# A minibinder against elongation factor Tu

Elongation factor Tu delivers aminoacyl-tRNA to the bacterial ribosome. The target here came from the Lachnospiraceae protein and may represent a single domain. Its binding site was a surface of strands and adjoining loops, where aromatic and aliphatic side chains lay among glycines and charged residues.

Target sequence: MFHLFSKKKKTGEPFLFRIEDTFAMKNGDCVLAGEVTQGSIHVEDEVQYLDAKGNEIRKVRIGGIEYGREGLRETAALNPGGTYGSHYGILIKGHSKEEFEIDGSLRA

Starting 94-residue minibinder: MKIESEFEFMGIKFDVTIEQDDDIFFVFVFRKGRDTSVSEEKFEKALEEIVKEKPLPENILKALKEYDIDLELQLKANLYFYKVQLKKYEKKNQ

Backbone model:
């Protein structure tokens, strides 16, 4: 008889990020530019990529976070008072920009 | 690693930074301050001319060459954040 452990649900608000643009890095990685609409995420966290229709496509890992001229961050989160609001550039290592759709999303 | 400098071009004062994360380089070229007299169109034109003329400080030019950084692509990402900033300004003044 299989015995499955039910993991406790994540506490707190889920992370949501809407993709507004994509950029190719010279090494083939990509940067997803967009807006955190809910929650927060940290560099090295895993997220679910959803295409523009909302289909779950694959999991990807956050490789880096940029916040315009203020530089690199460890966390992307709601930041309505910030210089660029809750908009960030998110590095995804090992994936090209062609794998991501504008109006797609990252969810965790 | 982080290399920072300043320059003036087309009547606009800029901050320029090259910042390294692991083996990846980011280039940030932004207008100094929060002067709203520089329109999106003027800023975008200035970035286009920066790609062509490279009116950048010598330490920045050396780094771009040494690390083979794609300046044009980096500045397209910079434009994204500039547009975000302008939208915030427009909403406050509507």
């Amino acid at each position: 008889m299989f015995h499955l452990f039910s993991k406790k649900k994540k506490t707190g608000e889920p992370f949501l990020f809407r993709i507004e643009d994509t950029f190719a890095m010279k090494n083939g990685d990509c940067v997803l530019a967009g807006e955190v609409t809910q929650g927060s995420i940290h560099v090295e966290d895993e997220v679910q990529y959803l295409d523009a229709k909302g289909n779950e496509i694959r999991k990807v890992r956050i490789g880096g976070i940029e916040y315009g001229r203020e530089g690199l961050r460890e966390t992307a989160a709601l930041n309505p008072g910030g210089t660029y609001g809750s908009h960030y550039g998110i590095l995804i290592k090992g994936h090209s920009k062609e794998e991501f759709e504008i109006d797609g999303s990252l969810r965790a | 690693m982080k290399i920072e400098s300043e320059f003036e071009f087309m009547g606009i004062k800029f901050d320029v930074t090259i910042e390294q994360d692991d083996d990846i380089f980011f280039v940030f070229v932004f207008r100094k301050g929060r002067d709203t007299s520089v329109s999106e169109e003027k800023f975008e034109k200035a970035l286009e001319e920066i790609v062509k003329e490279k009116p950048l400080p010598e330490n920045i030019l050396k780094a771009l060459k040494e690390y083979d950084i794609d300046l044009e692509l980096q500045l397209k990402a910079n434009l994204y954040f500039y547009k975000v900033q302008l939208k915030k300004y427009e909403k406050k003044n509507q």

All structures and binding effects described here were computed rather than measured. Each candidate was compared with the current lead, initially the starting design, and a substitution was carried forward only where stated.

## Helix 3 and helix 1

F81T seemed to hurt predicted binding severely. In binder helix 3, F81 had rested against target E66, Y67, G68, Y84 and Y88. With threonine there, the complex could not be modelled reliably, so the new contacts were unknown. A short, polar side chain probably could not cover the surface that the ring had occupied.

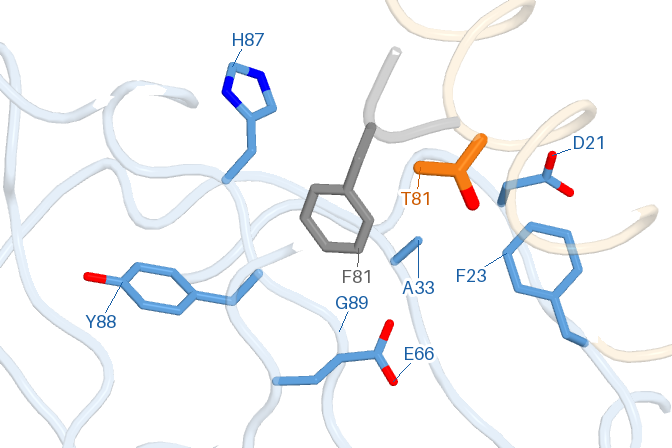
F81T laid onto the earlier pose near target F23, E66 and Y88, with the old side chain gray, the new one orange and target residues blue. The close-ups each come from a single predicted structure, whose polar contacts are dashed; the description keeps to bonds found in a majority of the models.

Carrying K45D, the modelled complex appeared about as stable as the current lead. Neither side chain at this helix 1 position kept any contact with the target, which probably explained why reversing the charge mattered so little.

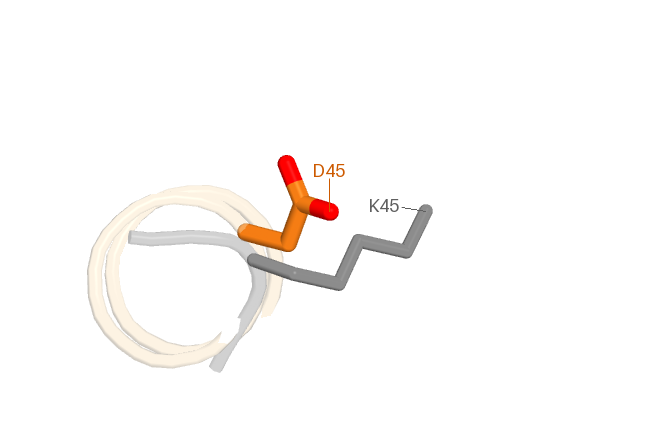
K45D, with no target residue near enough to be drawn.

## Strand 3, helix 3 and a binder loop

The predicted outcome of F30Y was no real change in binding. F30, on binder strand 3, had lain against target G68 and R69, and tyrosine kept only the R69 contact. Either aromatic ring apparently served.

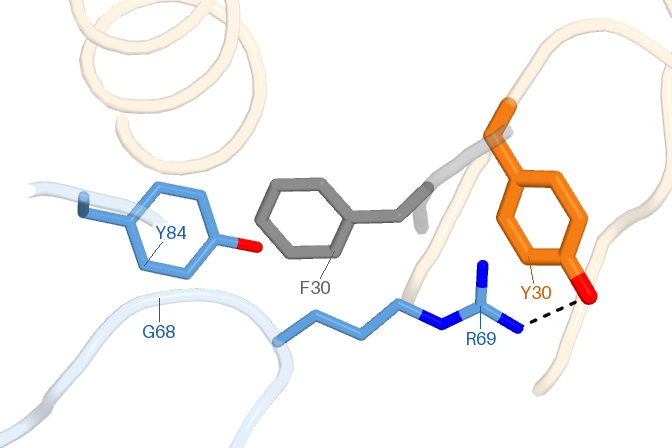
F30Y beside target G68, R69 and Y84.

With V84I, computed affinity stayed close to that of the current lead. Valine and isoleucine at this helix 3 position both met target Y84 and H87, so the extra carbon was accommodated without reaching a new partner.

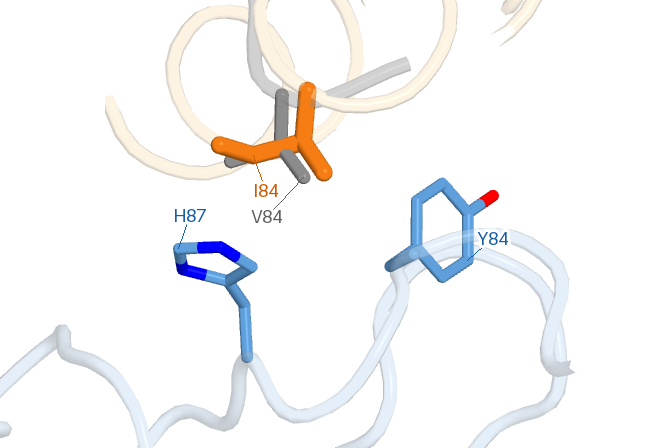
V84I beside target Y84 and H87.

F81D amounted to a large downgrade in predicted binding. The helix 3 ring that had met target E66 through G68, Y84 and Y88 was gone, and no dependable binding arrangement emerged. Aspartate probably shared threonine's lack of nonpolar surface, while also bringing a negative charge near target E66.

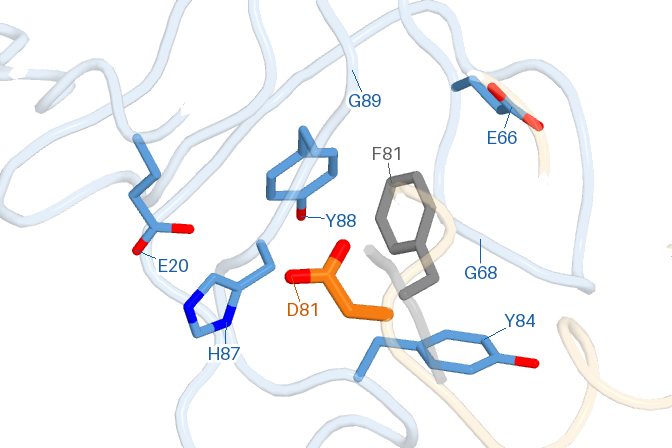
F81D among target E66, G68, Y84 and Y88.

F26Y seemed not to matter for predicted binding. On binder strand 3, tyrosine preserved phenylalanine's contact with target L72 and also reached target E66. Binder F28 gained contact with target R69, while binder E19 lost its contact with target L72. These shifts brought no clear net benefit.

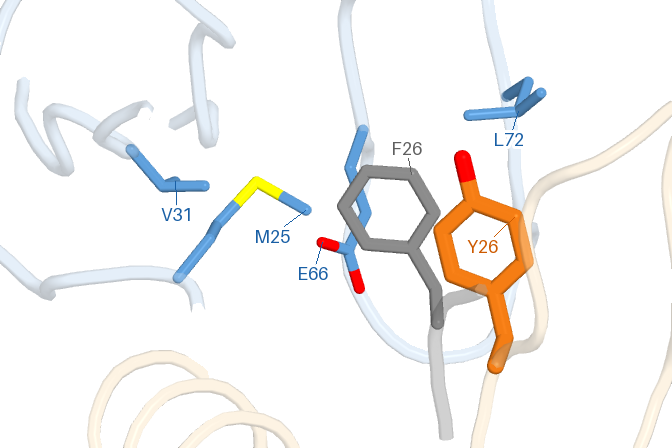
F26Y near target M25, V31, E66 and L72.

With F81R, the modelled complex appeared far less stable than the current lead. The ring's packing against target E66 through G68, Y84 and Y88 again gave way to an uncertain arrangement. Arginine is large and opposite in charge to target E66, yet it fared poorly, like threonine and aspartate. Together, these candidates suggested that the patch needed a broad, nonpolar side chain from helix 3.

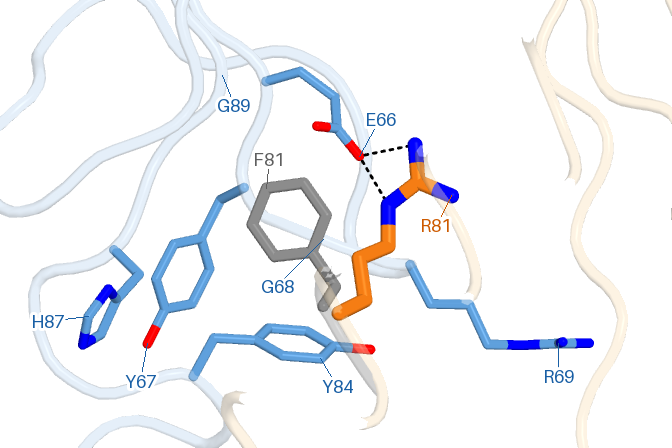
F81R near target E66, Y67, G68 and Y84.

T36P produced no real change in computed binding. Neither threonine nor proline in this binder loop engaged the target consistently, and proline's more restricted backbone offered no evident advantage.

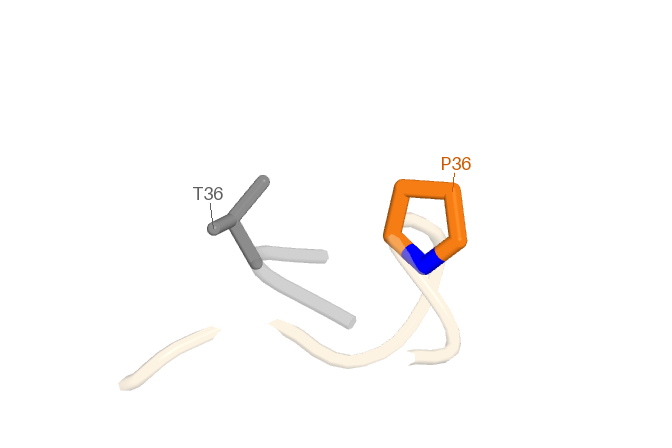
T36P, with the old binder laid onto the new pose and no target residue close enough to show.

## Along the face of helix 3

Predicted affinity with Y80F was about level with the current lead. Binder Y80 had packed against target A33 and H87 and formed hydrogen bonds to target E20 and the backbone of target G34. Phenylalanine, lacking the hydroxyl, gave up those bonds but packed against the same residues. The hydroxyl therefore seemed dispensable.

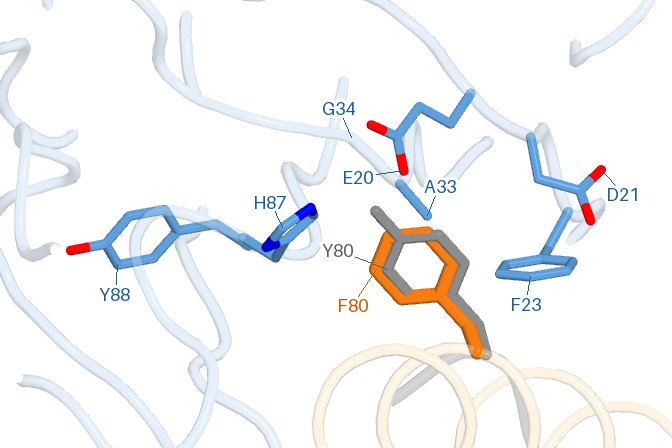
Y80F beside target E20, A33, G34 and H87.

K88E was an upgrade to predicted binding, and this candidate became the current lead. Binder K88 had touched target T83 and Y84 and hydrogen-bonded to the backbone of target P80 and G82. Glutamate lay against target T83, Y84 and G85 instead. Binder Q85 now reached target T83, and binder K92 met target G81 and bonded to its backbone, although binder F81 lost contact with target Y67. The gain may have come from a better fit between this stretch of helix and the target loop.

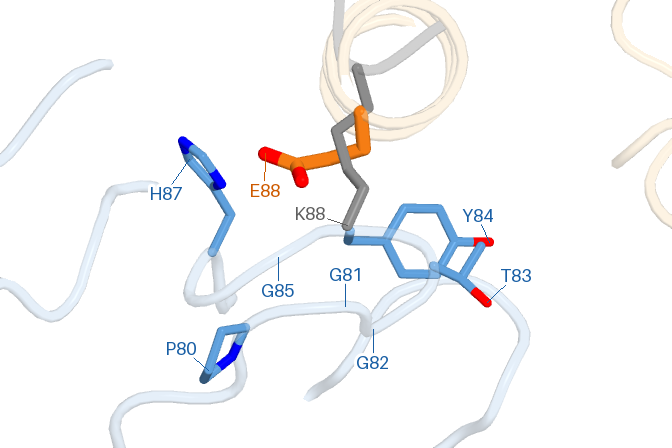
K88E alongside target P80 through G85.

Y80V seemed to hurt predicted binding badly. Tyrosine's hydrogen bonds to target E20 and G34 and its packing against target A33 disappeared. Valine touched only target F23, with which binder K76 lost contact. Since phenylalanine had been tolerated earlier, the likely cause was loss of the ring's size and reach.

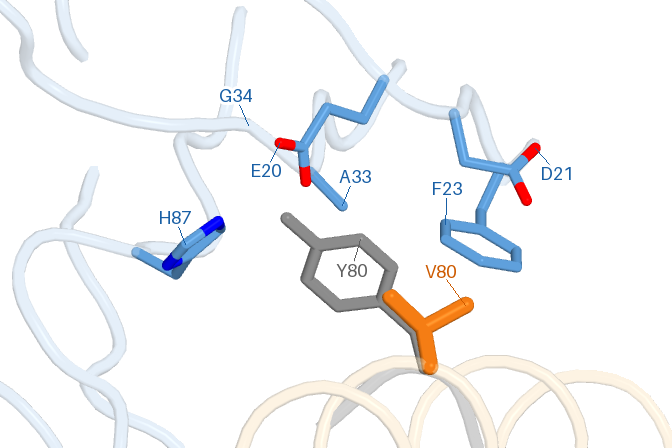
Y80V near target E20, F23, A33 and G34.

Carrying E88I, the modelled complex appeared less stable than the current lead. Isoleucine retained contact with target Y84 but not T83 or G85, and the links from binder Q85 and K92 to target T83 and G81 vanished. Lysine had also lacked those links, supporting the inference that glutamate helped its neighbors engage the loop.

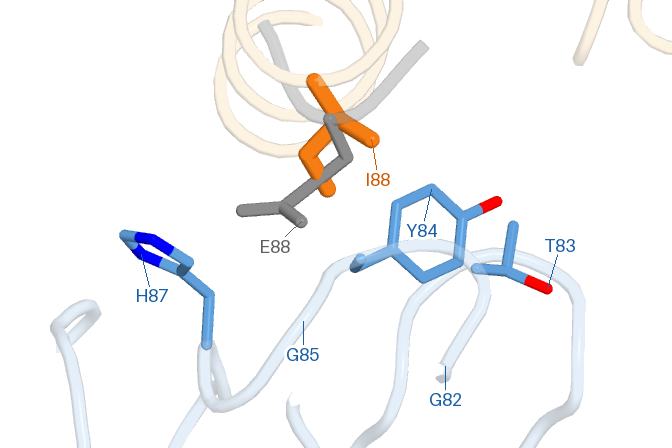
E88I beside target T83, Y84 and G85.

## Helix 3 and the loop before it

The outcome of I69D was a loss of predicted binding. In this binder loop, isoleucine had only grazed target K26, whereas aspartate formed a hydrogen bond to it through its own backbone. Binder F28 also gained contact with target R69. These added contacts did not explain the decline.

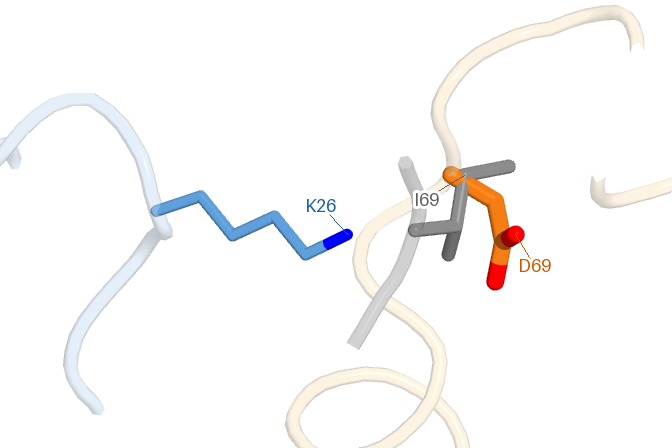
I69D beside target K26.

With A77R, computed affinity improved greatly, and the candidate became the current lead, now carrying A77R/K88E. Alanine in helix 3 had scarcely reached target F23. Arginine extended across target F23, V31 and E66 and formed a salt bridge with that glutamate. Binder F26 gained contacts with target M25 and L91, while binder L73 shifted from target F23 to K26. Arginine probably suited this mixed surface because its long stem could cover nonpolar groups while its tip paired with the acid.

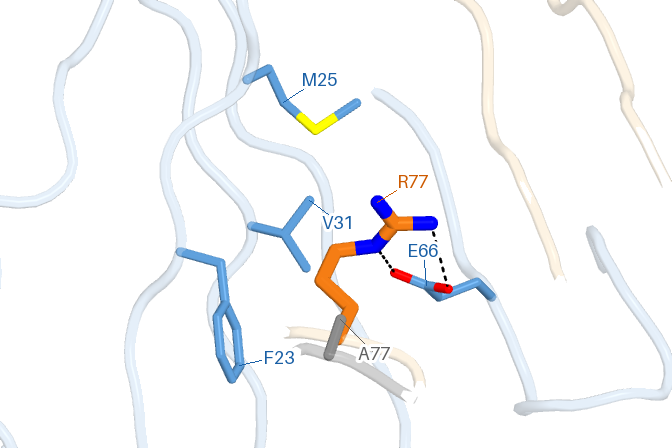
A77R among target F23, M25, V31 and E66.

## Strand 2

D15Q was an essentially neutral substitution for predicted binding. Binder D15 had formed a salt bridge with target R69, which glutamine merely brushed. The hydrogen bond from the backbone of binder R31 to target R69 also disappeared, as did the salt bridge from binder R34 to target E70. These polar contacts may have contributed little overall, as is common where water competes for them.

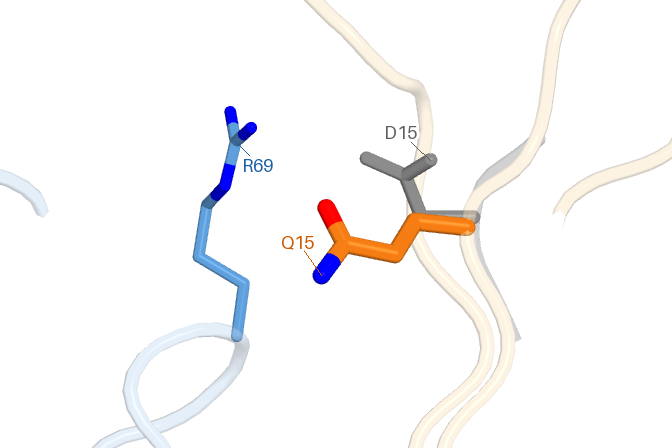
D15Q beside target R69.

D21L seemed to help predicted binding and was carried forward. Aspartate had packed against target L72, whereas leucine made only glancing contact with target G63, G64, L72 and L91. Such light contacts did not account for the gain by themselves. Removing a charge from nonpolar surroundings may have lowered the cost of shedding water.

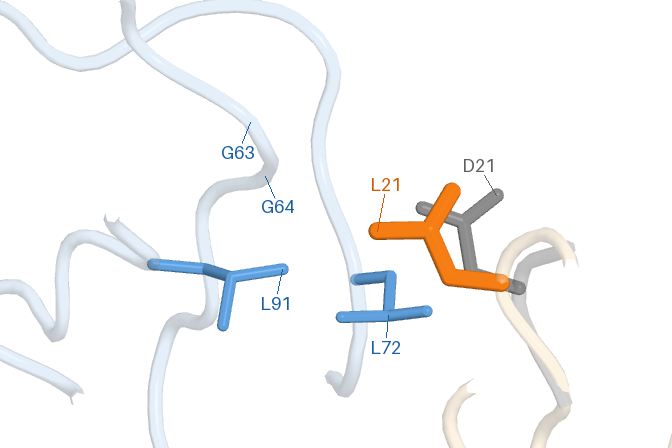
D21L near target G63, G64, L72 and L91.

## The interface as a whole

The best design overall carried D21L/A77R/K88E. It was predicted to bind far better than the starting design, and its interface was modelled with confidence.

Final sequence: MKIESEFEFMGIKFDVTIEQLDDIFFVFVFRKGRDTSVSEEKFEKALEEIVKEKPLPENILKALKEYDIDLELQLKRNLYFYKVQLKEYEKKNQ

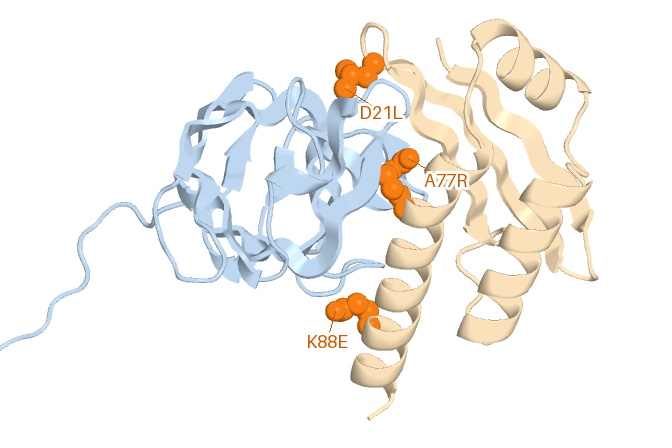
The final complex, with the target pale blue, the binder pale orange and the side chains of D21L/A77R/K88E as orange spheres.

The predictions favored a binder anchored by helix 3. Its preferred side chains were phenylalanine at 81, against target E66 through G68, Y84 and Y88; an aromatic ring at 80, beside target A33 and G34; arginine at 77, spanning target F23, V31 and E66; and glutamate at 88, along the target loop around Y84. On the binder's strands, leucine was preferred to aspartate at 21, while either phenylalanine or tyrosine served at 26 and 30. The substitutions tried at binder positions 15, 36, 45 and 84 made little difference.

The predictions argued most strongly against small polar or charged residues at binder position 81 and valine at 80, and also disfavored isoleucine at 88 and aspartate at 69. In general, they favored preserving the helix's aromatic packing and matching each side chain to its surroundings over simply adding hydrogen bonds.